# Substitutions in a minibinder against an Aliivibrio HEPN protein

The target was a HEPN domain-containing protein from Aliivibrio, possibly a single domain of it. The site was a largely helical surface mixing hydrophobic and charged side chains, and the binder was an 82-residue helical miniprotein.

Target sequence: MDNVSIALHQLNRAIDLYFEQKDFVSAITLSNAAQAILVKKWIVDSQAKACEDVIFNSTQSPDILQYAHKMDLCISFSSLDSHDELEEKAHQILMRCCENIMRMNLPRSNQVSVFIRSKSKILV

Starting binder: GPIEILKRYFKENPEVGEISDEVYEAIFEIYVKKLFKKRLKLFKEHKGSKKELKKKLKEVEKEVEKEVFDVYNEVEEEVKNQ

The two are predicted to dock like this:
Amino acid sequence: MDNVSIALHQLNRAIDLYFEQKDFVSAITLSNAAQAILVKKWIVDSQAKACEDVIFNSTQSPDILQYAHKMDLCISFSSLDSHDELEEKAHQILMRCCENIMRMNLPRSNQVSVFIRSKSKILV
Amino acid sequence: GPIEILKRYFKENPEVGEISDEVYEAIFEIYVKKLFKKRLKLFKEHKGSKKELKKKLKEVEKEVEKEVFDVYNEVEEEVKNQ
């Protein structure tokens, strides 16, 4: 199983945990793991396509991961977060993963499509 | 692709009602791809503070929302005029 297939598996499980068990801590943990893999693939694919961005073409500097973190990476949580705060954080990281699936033209599972259709408010 | 889904929708539903889940997902895909392109360009070109960058990123979201509505309307008019 390649890294992208691992990320897709983790994301599907995270979505199931989110809806079926309301286990937002586990959903965040798995979604963060999936997101890290997806972002690494995006960086590699962007460099292979000869992206003209100085950051992508010049070095694999520590700042590349920091730029990705500012955009779409992980969401931290703590024991101080309420159940509702954890749900909101789980929603955010799950949506980021699903957006990456779409923009990277990766295969969309039923779980991903259901999550997008149920949780996106931007166009209603 | 998502444009093809929109074209099929307008051909099959000449009287506009509530959009289906499939159409919503197609619209969202257009939004995500346009948003990504604008965000990447902003990261490449931005020379100011990180605080100003965050503000511009939020402005880009609103700009892309408008562009997606324009795309939706353009596809509707294109199909309507065939």

All structures and binding outcomes here were computed, and none was checked by experiment. Each variant made one substitution in the incumbent, the best design so far, and was compared with it.

## The middle of binder helix 2

The first variant, K33R, replaced a lysine that packed against target R103 and hydrogen-bonded to target N105. It was predicted to diminish binding sharply. No reliable pose emerged, so any reason is tentative: arginine kept the charge, but its broader tip may not have fitted.

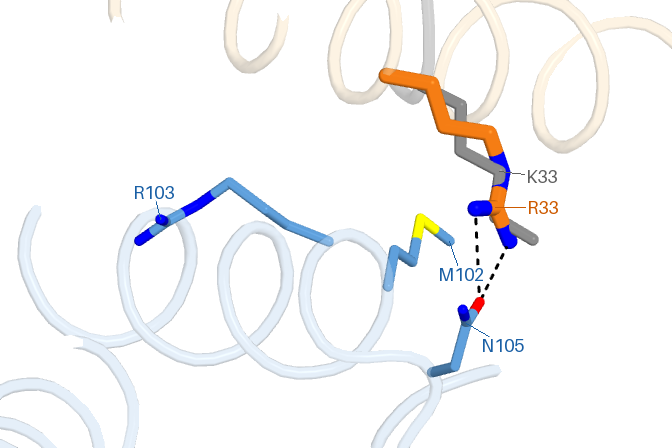
K33R near target M102, R103 and N105, with the old side chain gray, the new one orange and target residues blue. Here and below, any dashes link polar atoms that lie close in one sampled model; a bond that most other predictions lack is treated as absent in the text.

F28W enlarged a ring nestled among target M95, E99, M102, I116 and S120. This was computed to be strongly unfavorable. The binder had no convincing placement, suggesting too little room for tryptophan.

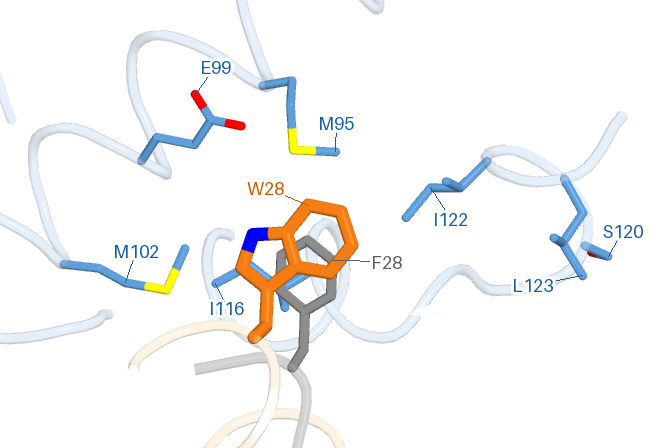
F28W among target M95, E99, M102, I116 and S120.

E29V removed a glutamate that lay against target M102 and formed a salt bridge with target R108. The change was predicted to destabilize the complex. Valine touched both residues in a shifted pose, but a short, branched side chain with no polar tip may have suited this helical position poorly.

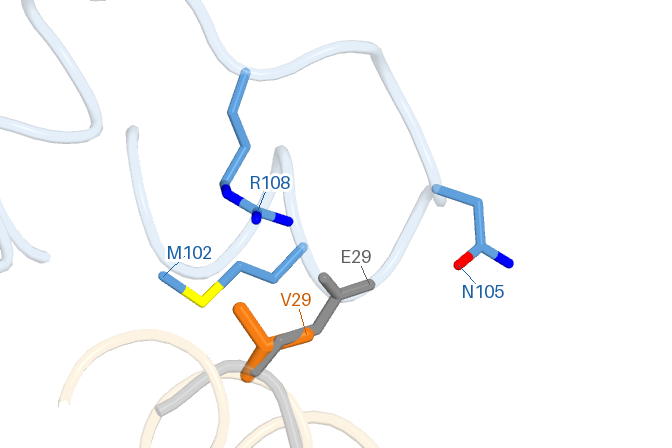
E29V beside target M102, N105 and R108.

## The target's L123 edge and R108 loop

F69I, in binder helix 3, altered a residue with no consistent target contact. The substitution was computed to be unfavorable. Isoleucine made no steady contact either, although the pose moved, so the contacts left the result unexplained.

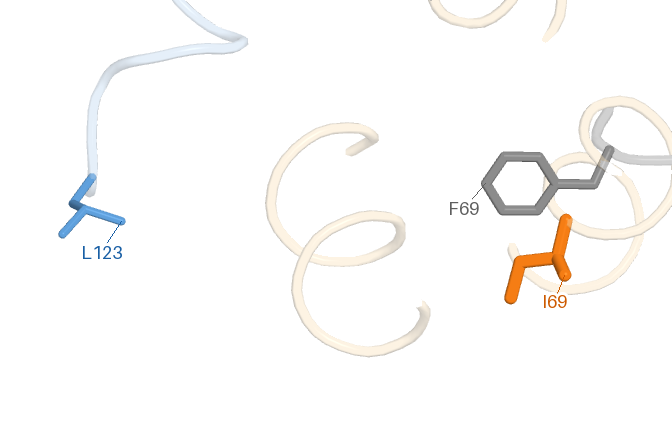
F69I with target L123.

E29K reversed the charge of the glutamate touching target M102 and R108. It was predicted to boost binding, and this variant became the incumbent. Lysine kept the M102 packing and hydrogen-bonded to target N105, which binder K33 released. As the pose shifted, binder E61 gained a salt bridge with target R96 and binder Y72 met target L123. The old salt bridge was evidently dispensable, and lysine's long stem and hydrogen-bonding tip probably supplied what valine could not.

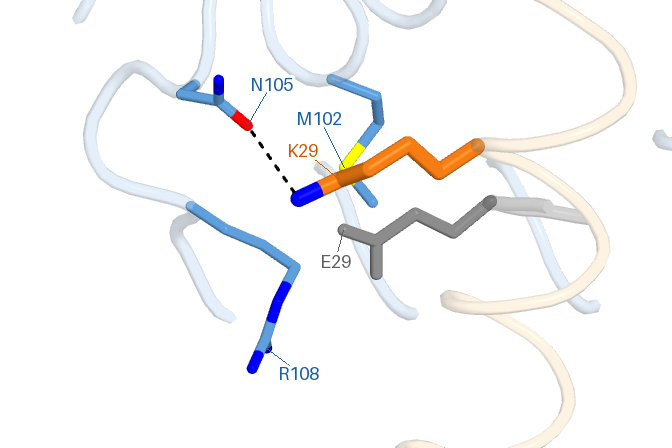
E29K beside target M102, N105 and R108.

Y72F removed the hydroxyl from the tyrosine now resting on target L123. The model predicted a severe destabilization of the complex. It gave no dependable pose, and because tyrosine had shown only packing, the contacts did not explain why the hydroxyl mattered.

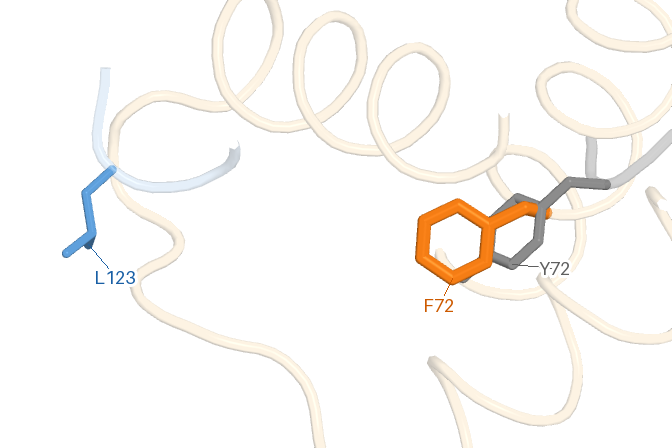
Y72F next to target L123.

E25N replaced a glutamate that packed on target M102 and R108, paired with R108's charge and hydrogen-bonded to target S113. Predicted binding was greatly diminished. No credible pose remained, perhaps because asparagine was both shorter and uncharged.

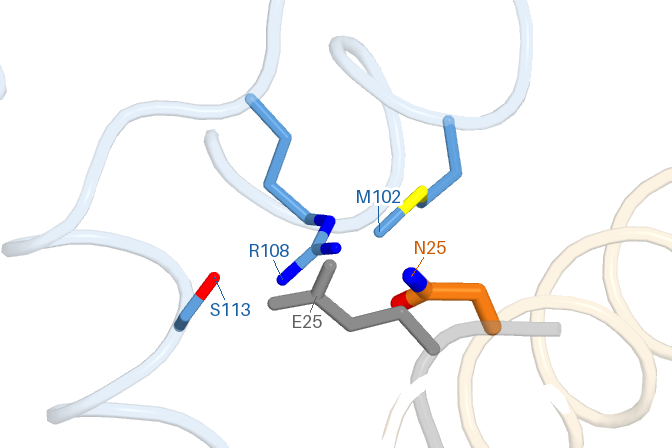
E25N near target M102, R108 and S113.

F28D put an acid in place of the ring contacting target M95, E99, M102, I116, S120 and I122. It was computed to be highly unfavorable. The binder found no settled position, plausibly because aspartate gave up hydrophobic packing and brought negative charge near target E99.

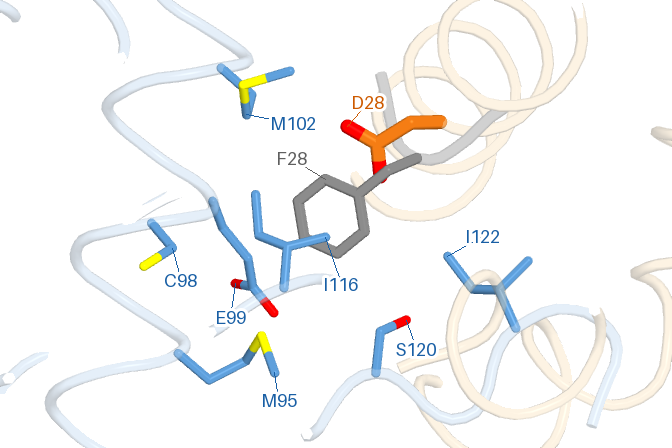
F28D laid onto the incumbent's pose, among target M95, E99, M102 and I116.

E25V returned to the glutamate spanning target M102, R108 and S113. This variant was predicted to destabilize the complex substantially. Valine retained only packing on R108, and the shifted pose lost the salt bridge between binder E61 and target R96. A short hydrocarbon apparently could not stand in for glutamate's polar contacts.

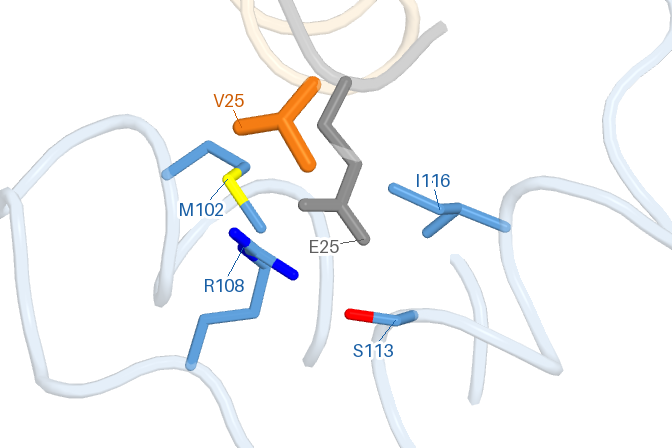
E25V near target M102, R108, S113 and I116.

## The target's Y67 patch and central groove

F43L exchanged a ring lying on target Y67 and M71 for an aliphatic side chain. Predicted binding was essentially unchanged, and the incumbent stayed. Leucine kept both contacts and added target K70, suggesting that hydrophobic bulk sufficed here.

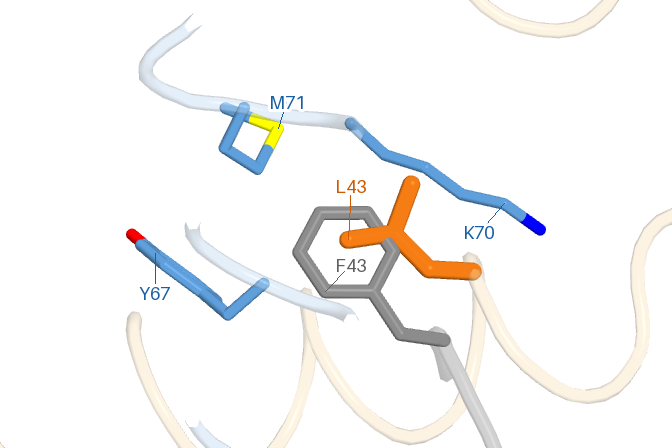
F43L against target Y67, K70 and M71.

R39I replaced an arginine that formed a salt bridge with target E99 while packing against the like-charged target R96. The outcome was computed to be very unfavorable. With no trustworthy pose to inspect, the likely inference was that pairing with E99 had been worth more than any relief from repulsion.

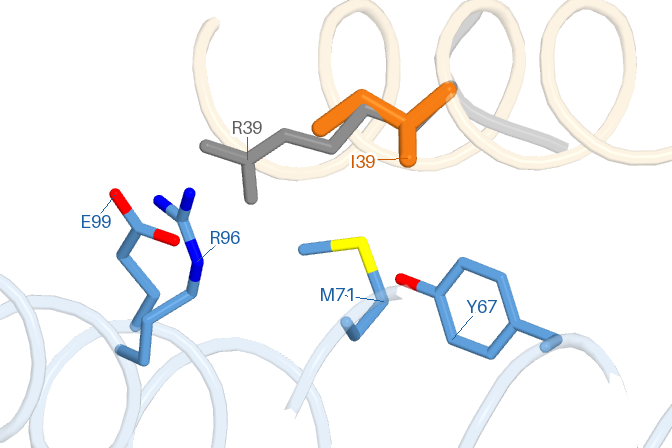
R39I laid onto the incumbent's pose, near target Y67, M71, R96 and E99.

V32W introduced a large ring where valine sat against target E99 and R103. It was predicted to diminish binding drastically. The complex could not be modelled with confidence, probably because tryptophan overfilled a close-packed spot.

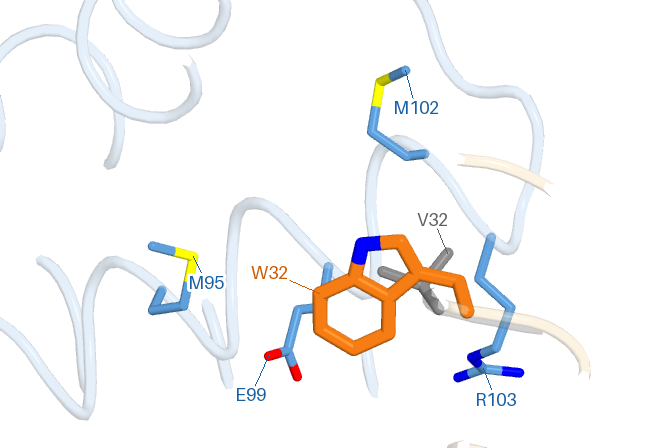
V32W laid onto the incumbent's pose, near target E99, M102 and R103.

E25D shortened the glutamate touching target M102, R108 and S113 while keeping its charge. A large destabilization of the complex was predicted. Aspartate formed salt bridges with target R108 and R117 but lost M102 and S113, and in the shifted pose binder Y24 lost hydrogen bonds to target S120 and I122. Charge alone seemed insufficient without glutamate's reach.

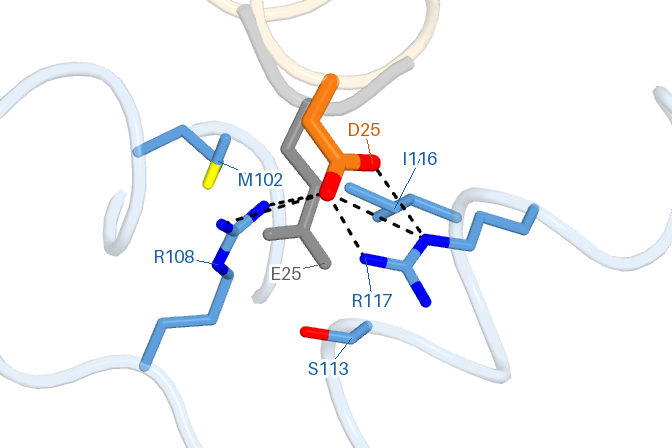
E25D near target M102, R108, S113 and R117.

L40I altered a leucine that only grazed target W42. The swap was computed to be roughly neutral and was not kept. Isoleucine packed on target L65 instead, so this peripheral position appeared to accept either shape.

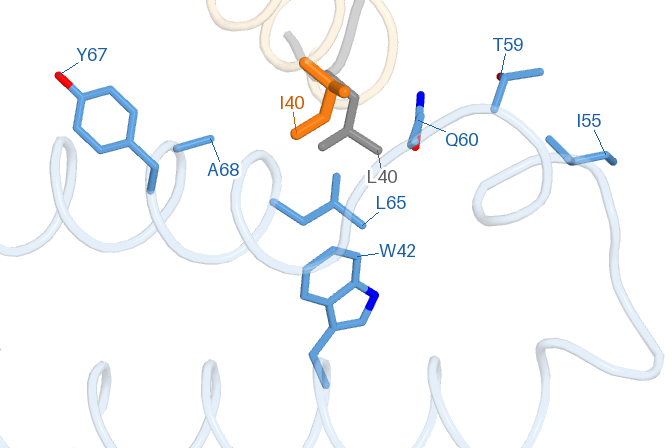
L40I with target W42, L65 and Y67.

F28V shrank the ring seated among target M95, M102, I116 and their neighbors. Binding was predicted to diminish steeply. No reliable pose was found, and valine presumably left the pocket underfilled. Together with tryptophan and aspartate, it pointed to a need for both phenylalanine's size and its nonpolar character.

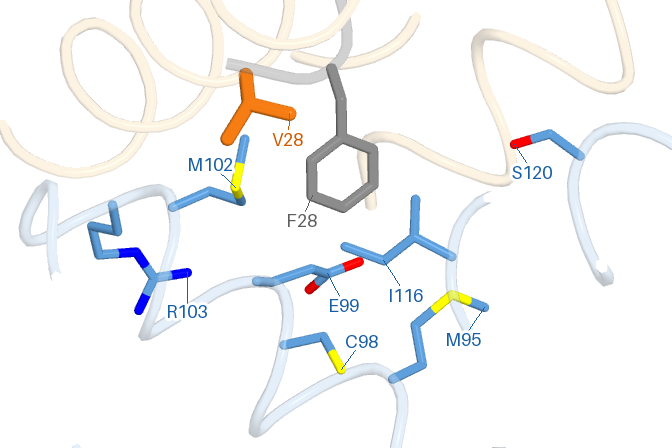
F28V among target M95, C98, M102 and I116.

## Binder helix 3 and the target's C-terminal end

E61D shortened the glutamate that formed a salt bridge with target R96. This was computed to be markedly unfavorable. Aspartate made no lasting target contact, likely falling short of the arginine, and a new contact between binder L57 and target M71 did not compensate.

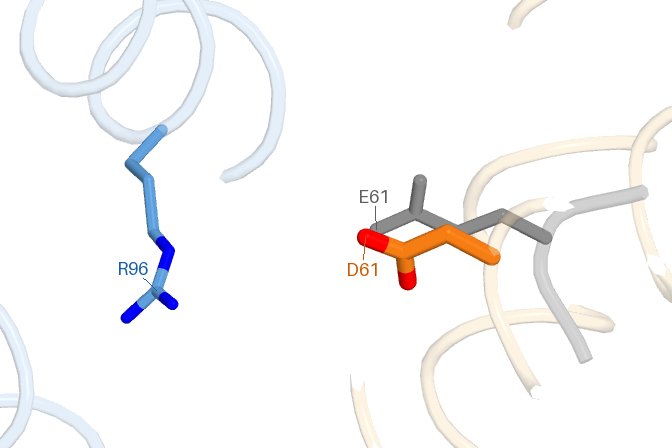
E61D with target R96.

I27L, in binder helix 2, moved the branch point of a side chain packed on target I122 and L123. It was predicted to stabilize the complex and was carried forward alongside E29K. Leucine packed on target V124 as the pose shifted, and binder R39 left the like-charged target R96 and hydrogen-bonded to target Y67. The gain may have come from this overall reseating, even though binder E61 lost its salt bridge and binder K29 approached positively charged target R108.

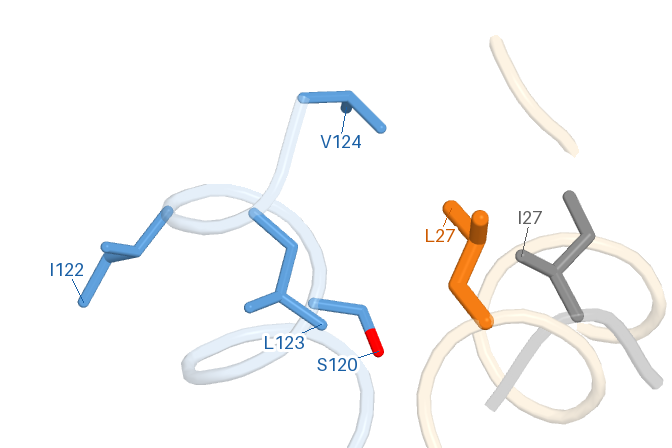
I27L near target I122, L123 and V124.

F69Y added a hydroxyl to a ring that now touched target V124. Predicted binding hardly moved, so the incumbent was retained. Tyrosine kept the same contact, suggesting that the hydroxyl added little.

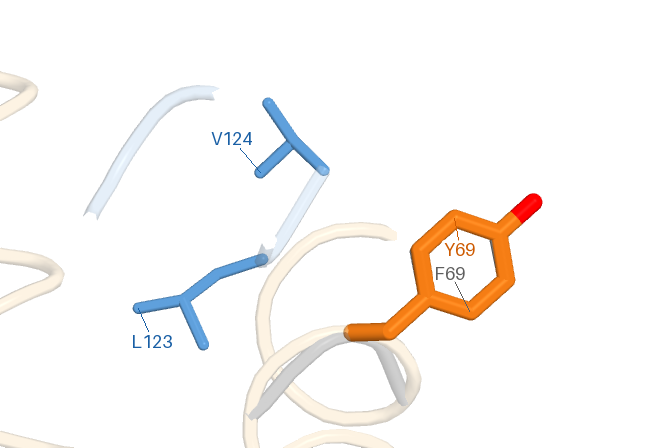
F69Y beside target L123 and V124.

## The interface as a whole

The best design combined E29K and I27L. Its interface was modelled with confidence and was computed to be far more favorable than the starting one.

Final binder: GPIEILKRYFKENPEVGEISDEVYEALFKIYVKKLFKKRLKLFKEHKGSKKELKKKLKEVEKEVEKEVFDVYNEVEEEVKNQ

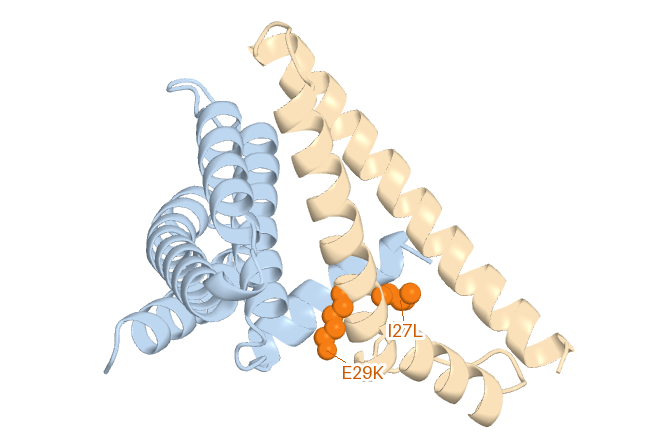
The final complex, with the target pale blue, the binder pale orange and the side chains changed from the start as orange spheres.

The predictions favored a closely fitted core on binder helix 2: phenylalanine at 28 against target M95, C98, M102 and I116, and compact valine at 32 against target E99 and R103. They disfavored tryptophan at either position, and a small or acidic residue at 28.

Around that core, the predictions favored long charged side chains: binder E25 for target R108, binder R39 for target E99, and lysines at 29 and 33. Shortening an acid was costly at binder positions 25 and 61, although the E61 salt bridge was absent from the final pose.

Toward target V124, the predictions favored leucine at binder position 27, tyrosine at 72 and an aromatic ring at 69. Binder positions 40 and 43 tolerated the hydrophobic swaps tried. Elsewhere, the models advised against assuming that a similar side chain would do, since K33R, Y72F and E25D were all computed to be strongly unfavorable.